Designing a nanobody against a helix-turn-helix protein

The target was a helix-turn-helix protein from Paenibacillaceae, possibly a single domain of a larger protein. The site covered part of its helical surface and a neighbouring loop.

Target sequence: MASYIRGKCLLQPVLNLIGMKQAELARRTGYSARMISHYATNTKLMSPEAMYSITSIIQMYMPNFRMEHLYEWEWEQ

Starting nanobody (VHH) sequence: QVQLVESGGGLVQPGGSLRLSCAASGFTLSKFDNTWVRQAPGKGPEWIADIDTNGNIYRDDSTKGRFTISRDNAKNTLYLQMTSLKPEDTALYYCTAHRDSGGDGDDGLLYRGPGTQVTVSS

The two are predicted to dock like this:
Amino acid sequence: MASYIRGKCLLQPVLNLIGMKQAELARRTGYSARMISHYATNTKLMSPEAMYSITSIIQMYMPNFRMEHLYEWEWEQ
Amino acid sequence: QVQLVESGGGLVQPGGSLRLSCAASGFTLSKFDNTWVRQAPGKGPEWIADIDTNGNIYRDDSTKGRFTISRDNAKNTLYLQMTSLKPEDTALYYCTAHRDSGGDGDDGLLYRGPGTQVTVSS
Repeated sequence: MASYIRGKCLLQPVLNLIGMKQAELARRTGYSARMISHYATNTKLMSPEAMYSITSIIQMYMPNFRMEHLYEWEWEQ
Repeated sequence: QVQLVESGGGLVQPGGSLRLSCAASGFTLSKFDNTWVRQAPGKGPEWIADIDTNGNIYRDDSTKGRFTISRDNAKNTLYLQMTSLKPEDTALYYCTAHRDSGGDGDDGLLYRGPGTQVTVSS
């Protein structure tokens, strides 16, 4: 079965663009700094809830940002 | 050269055990957070466990009773002891080292090994 899957996580580049540290994102979302680091380094996939929460914070700086923009998407066969 | 090299993977029957090793060279492993991660084909990365610079251990609940992370600082080597292996544990297992995010660790520095394959099949 073929499907789109999440590839490279774009969280760190986006945080760099808006000038936000991982520690601040952790405070605003309520996730631990350890968990935010795992998301940013793509050592753990974000849950849908985490993607929603993180997107909500990024949208304060980039109003057109969409949840799917947190990742590159790859066609997997 | 900075390098992480995993070993100890292989084919094992359900219920079996394996001990994975991750040898670091070119840097001191214990100056970073160290992590075991696995990834099966077509799946996203799955975090297993961390050991931080102070030796505190953080583990994902799904494997907590079966997998144990440890570090031997004298050998500059990270370990993952796996027991009661199941077919669902089949994946590429790799280690990472990255800065502690609690202080000035927002830079995303990550060293990652190529991984060692674990296949659990009858």

All structures and binding effects here came from model predictions, and experiments might show otherwise.

In the starting complex, binder D33, D50 and D52 formed salt bridges with target R34, and binder Y58 lay against it. Binder D50 and W47 hydrogen-bonded to target H38. The binder's framework residues V37, P45, W47 and D60 met the target loop from N42 to L45. Each variant was made from the best design so far, called the baseline, and compared with it.

The first variant combined D33->W in CDR1 with L110->Y in CDR3. D33 had paired with target R34, while L110 only grazed target T41. After these changes, the predicted affinity was lower. The model could not place the binder reliably. Losing a negative charge beside the arginine was a plausible cause, but the two changes were not separated.

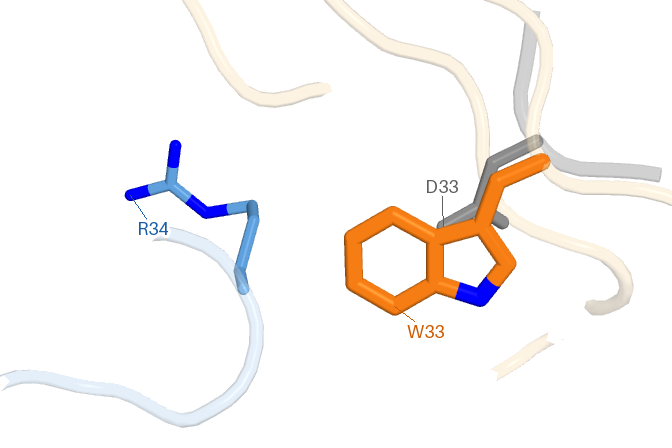
D33->W beside target R34, with the old side chain gray, the new one orange and the target residue blue. Only one of the repeated predictions is pictured each time, with dashes for its possible hydrogen bonds; the text goes by what most predictions agree on, which may be fewer bonds.

The next variant carried D50->L in CDR2 and G105->A in CDR3. D50 had bonded to target R34 and H38, and G105 brushed target Q22. The model suggested that the pair hindered recognition of the target. No dependable complex emerged. Leucine is close to aspartate in size, but its side chain offers neither charge nor hydrogen bonds, which may have mattered.

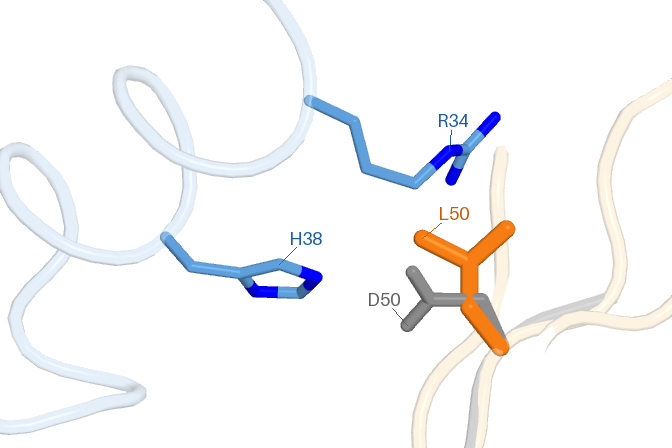
D50->L with target R34 and H38, the variant overlaid on the baseline pose.

Y58->A shortened the CDR2 tyrosine that rested against target R34. Binding dropped, according to the model. The binder's position became uncertain. An aromatic ring can lie along an arginine's flat, charged end, and alanine was probably too small to replace that surface.

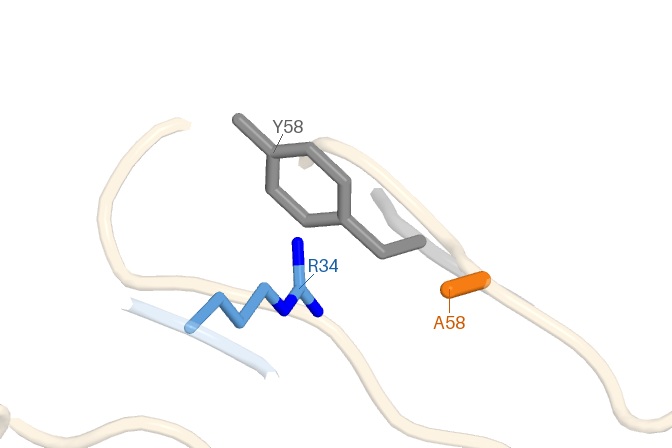
Y58->A beside target R34.

L110->F replaced the CDR3 leucine that just reached target T41. After this change, the predicted affinity was higher, and F110 entered the baseline. The phenylalanine sat against T41, and binder P45 gained contact with target K44. The larger ring probably filled space that leucine had left open.

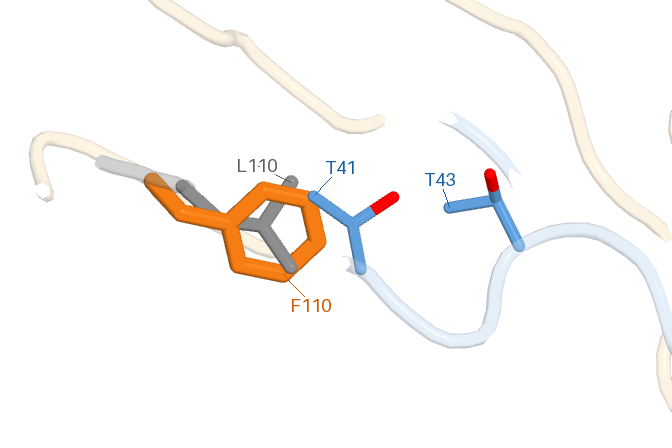
L110->F with target T41 and T43.

Y58->S put a small polar residue in place of the ring lying against target R34. The model suggested that this greatly hindered recognition. It found no convincing arrangement for the complex. Serine kept a hydroxyl group but, like alanine, lacked the ring, which pointed to tyrosine's broad surface as the useful feature.

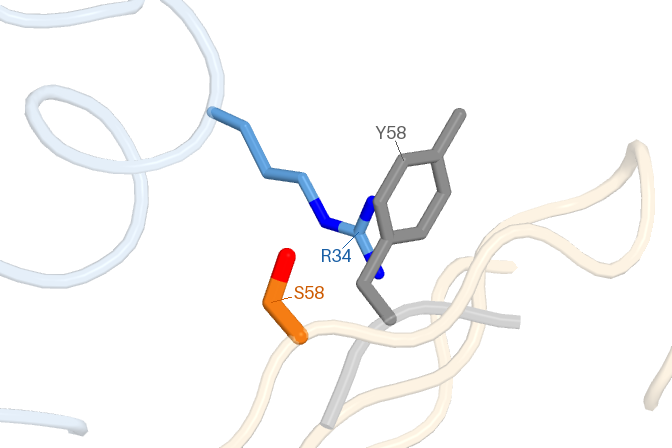
Y58->S beside target R34.

H98->R changed a CDR3 histidine that leaned on target T41. Modelled binding rose, and R98 was carried forward. The arginine hydrogen-bonded to target S37, though it also came near the like charge of target R34. Elsewhere, binder D104 gained contact with target K21, and binder D52 lost its salt bridge to R34. The new contacts apparently outweighed those electrostatic costs, a result that charge alone would not have suggested.

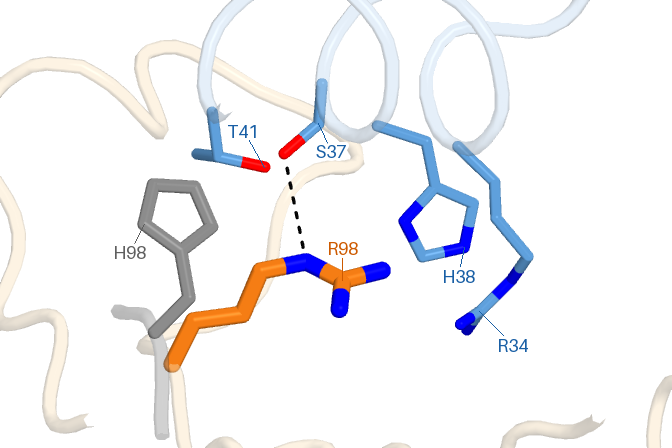
H98->R with target R34, S37, H38 and T41.

S101->R replaced a CDR3 serine in light contact with target R34. After this change, the computed affinity was lower. The new arginine made no lasting contact with the target. It may have added positive charge near a basic patch without finding a partner to compensate.

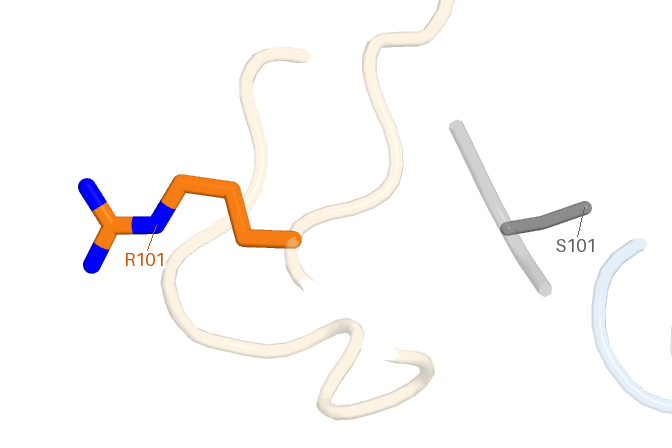
S101->R, with the old binder overlaid on the new pose and no target residue near enough to draw.

R98->D and G102->D came together in CDR3. R98 had bonded to target S37 close to target R34, while G102 skimmed target A23 and A33. The model suggested that recognition suffered greatly, and it gave no trustworthy pose. An acid near R34 might have seemed attractive, but aspartate may have been too short to reach S37. Replacing the flexible glycine could also have contributed.

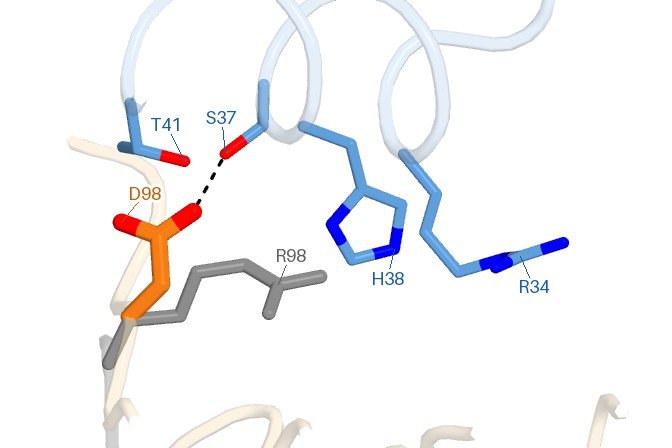
R98->D with target R34, S37, H38 and T41.

R98->L, on its own, exchanged that same partner of target S37 for a nonpolar residue. Binding fell in the model. Leucine made only glancing contact with S37, and binder D33 lost its salt bridge to target R34, although binder F110 gained contact with target T43. Relieving the charge repulsion apparently did not make up for losing arginine's reach and hydrogen bond.

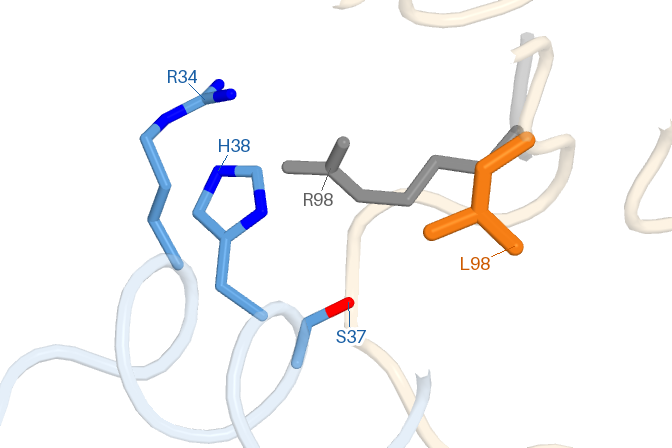
R98->L with target R34, S37 and H38.

Another variant joined N56->K in CDR2 with R99->E and G103->D in CDR3. Neither N56 nor R99 had consistently met the target, and G103 grazed target A23. After these changes, the predicted affinity was higher, so all three entered the baseline. K56 and E99 still lacked stable contacts, while D103 lightly touched target K21, Q22 and A23. These contacts did not explain the gain, though a more negative CDR3 may have suited the basic site.

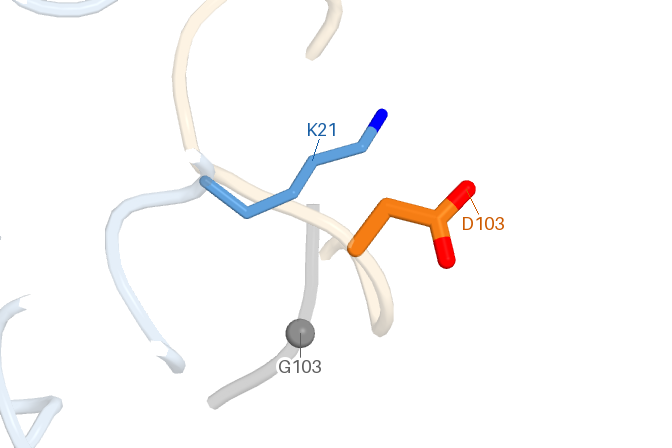
G103->D near target K21, with the old binder overlaid on the new pose.

D52->Y, G105->E and F110->L were made together. D52 by then only brushed target R34, G105 brushed target Q22, and F110 rested on target T41. The model suggested that this set severely hindered recognition. The binder had no well-defined placement. Undoing the earlier phenylalanine change probably cost something, but the bulk at 52 or the charge at 105 could have added to the loss.

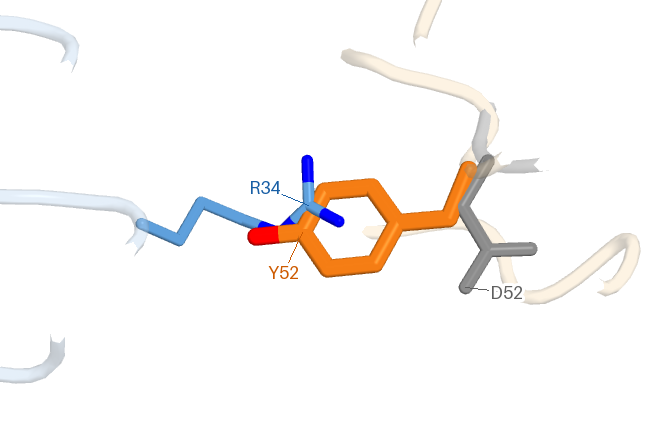
D52->Y beside target R34, the variant overlaid on the baseline pose.

N34->T in the binder's CDR1 was combined with R98->D and F110->L. Binder N34 had no regular target contact, whereas R98 bonded to target S37 and F110 lay against target T41. Modelled binding dropped sharply. No reliable structure was available to inspect, but the variant had removed two side chains that each improved the prediction when introduced.

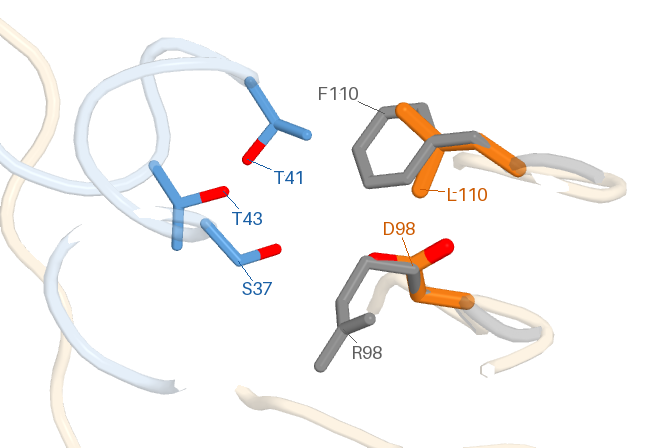
R98->D and F110->L with target S37, T41 and T43, the variant overlaid on the baseline pose.

D50->Y and D106->L replaced two binder aspartates. D50 had engaged target R34 and H38, while D106 in CDR3 lay against target Q12. After these changes, the expected affinity was much lower. The model did not settle on a complex. Lost negative charge and crowding by the tyrosine were both possible causes.

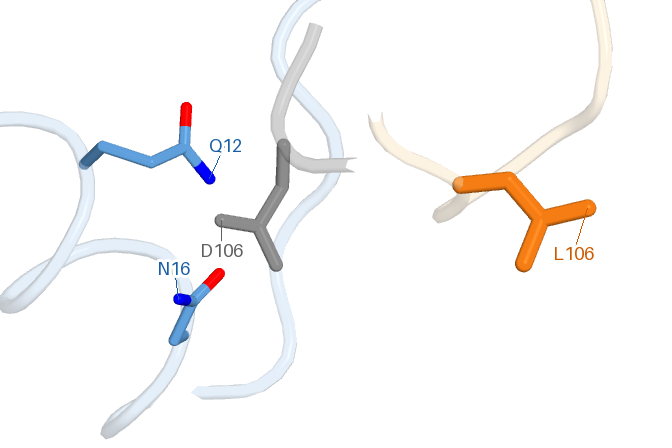
D106->L with target Q12 and N16, the variant overlaid on the baseline pose.

The next set was D50->E, D104->N and G105->T. D50 had bonded to target R34 and H38, D104 formed a salt bridge with target K21, and G105 skimmed target Q22. The model suggested much poorer recognition and left the pose unresolved. Glutamate kept the charge at 50, so its extra length may have mattered, although the CDR3 changes could equally have been responsible.

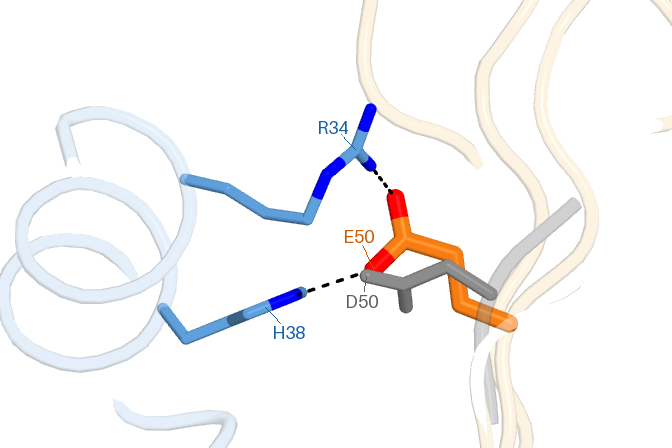
D50->E with target R34 and H38.

R98->D and G102->D then recurred on the newer baseline, where R98 bonded to target S37 and G102 had no persistent contact. Binding fell steeply, according to the model. Once more the binder could not be placed with confidence. The changes adopted in between had apparently done nothing to make this pair tolerable.

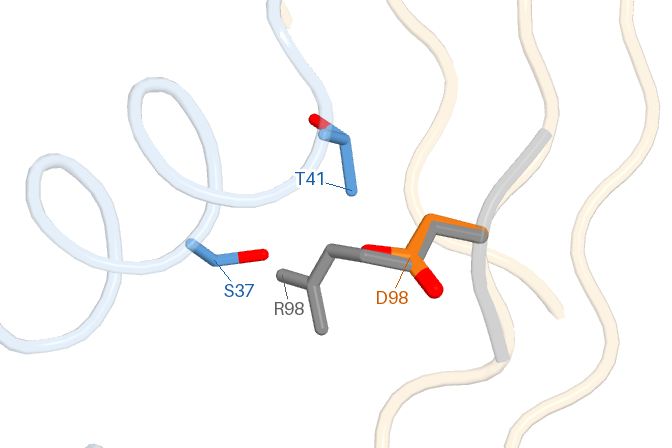
R98->D with target S37 and T41, the variant overlaid on the baseline pose.

Y58->W came with G105->A and F110->L. Y58 had rested against target R34, G105 grazed target Q22, and F110 sat on target T41. After these changes, the predicted affinity was about the same, and the baseline was kept. W58 maintained the contact with R34, A105 brushed target Q22 and S37, and L110 scarcely reached T41. A gain from the other changes may have offset the looser fit at 110.

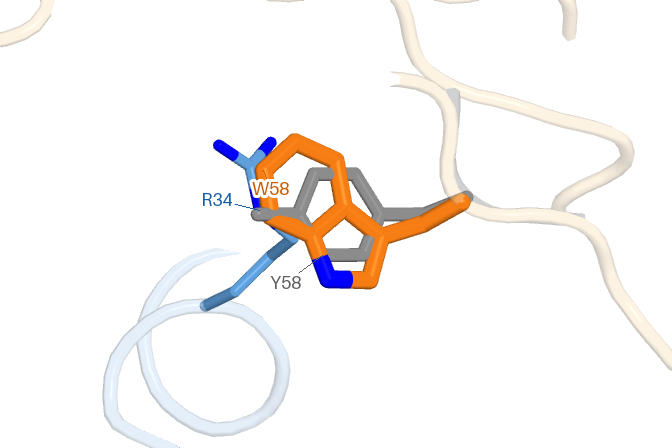
Y58->W beside target R34.

Y58->W was then paired with G105->S, again replacing the ring against target R34 and the glycine near target Q22. The model suggested that this enhanced recognition, and both changes joined the baseline. W58 lay against R34, while S105 had no consistent target contact. Binder P45 picked up contact with target K44, and binder D106 met target K21 and hydrogen-bonded to the backbone of Q22. The broader ring may have covered the arginine better, or serine may have repositioned CDR3, but neither change was tested alone.

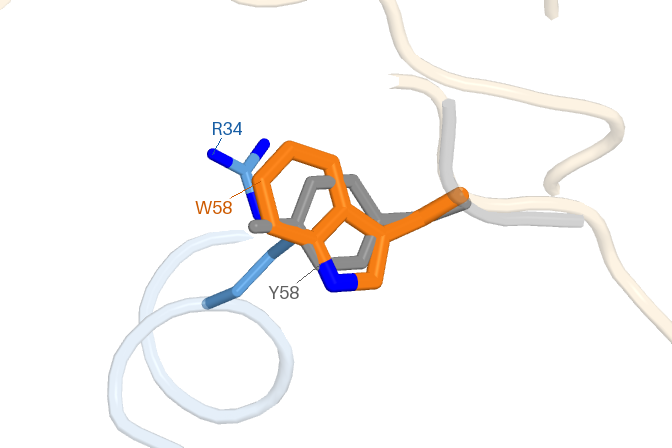
Y58->W next to target R34.

D33->Q, D50->N and W58->N put neutral amides at three binder positions around target R34. Both aspartates had formed salt bridges with it, D50 also bonded to target H38, and W58 lay alongside the arginine. Modelled binding dropped steeply. No credible pose remained, probably because R34 had lost its acidic and aromatic partners together.

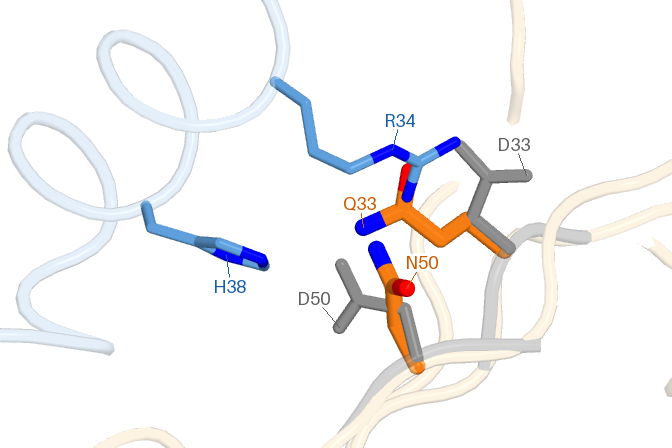
D50->N and D33->Q with target R34 and H38, the variant overlaid on the baseline pose.

D50->N was also made alone, at the aspartate linking target R34 and H38. After this change, the predicted affinity was much lower. The model could not locate the binder reliably. Asparagine has nearly the same shape as aspartate and can still form hydrogen bonds, so the negative charge was probably what this position needed. That reading fitted the leucine and tyrosine variants, while the glutamate variant showed that keeping the charge was no guarantee amid other changes.

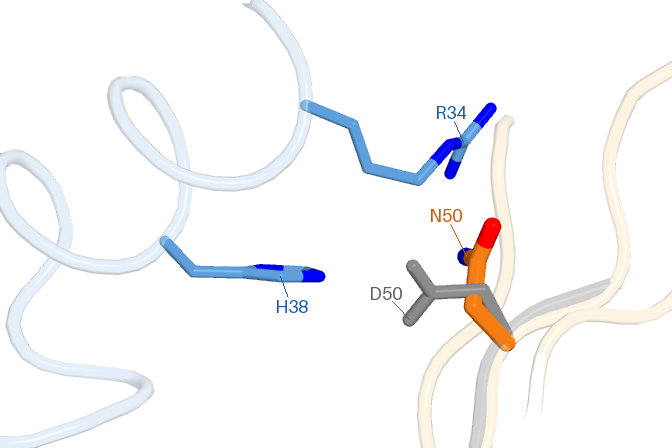
D50->N with target R34 and H38, the variant overlaid on the baseline pose.

The best design overall was therefore the baseline reached with Y58->W and G105->S, which also carried L110->F, H98->R, N56->K, R99->E and G103->D. It was predicted to bind far better than the starting nanobody, and its interface was modelled with confidence.

Final sequence: QVQLVESGGGLVQPGGSLRLSCAASGFTLSKFDNTWVRQAPGKGPEWIADIDTNGKIWRDDSTKGRFTISRDNAKNTLYLQMTSLKPEDTALYYCTAREDSGDDSDDGLFYRGPGTQVTVSS

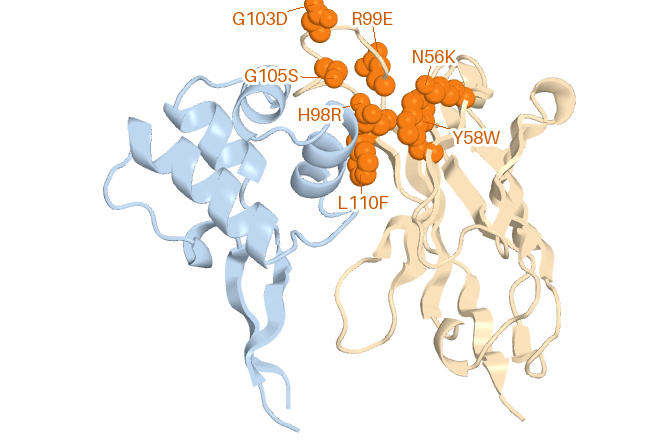
The whole final complex, with the target pale blue, the binder pale orange and the side chains that differ from the start as orange spheres.

Taken together, the predictions favored a binder that surrounded target R34 with acidic and aromatic side chains. That meant aspartate at 50, which also bonded to target H38, and tyrosine or tryptophan at 58. Aspartate at 33 completed the group, though it was never changed alone. In CDR3, they favored arginine at 98 to reach target S37 and phenylalanine at 110 to cover target T41. An acidic stretch near target K21 and Q22, including binder D106, also appeared suitable, on less direct evidence.

The framework carried the rest of the predicted interface. Binder V37 and P45 lay against the target loop, W47 hydrogen-bonded to target H38 and paired backbone to backbone with target T43, and D60 formed a salt bridge with target K44. None of these was varied, so their tolerance remained unknown.

The predictions argued against neutralizing binder position 50, shrinking 58 to a small side chain, placing leucine at 98 or arginine at 101, and giving up the phenylalanine at 110. Every variant with aspartate at 98 also fared much worse in the model, always alongside other changes. Even at this basic site, negative charge appeared to help only in particular places.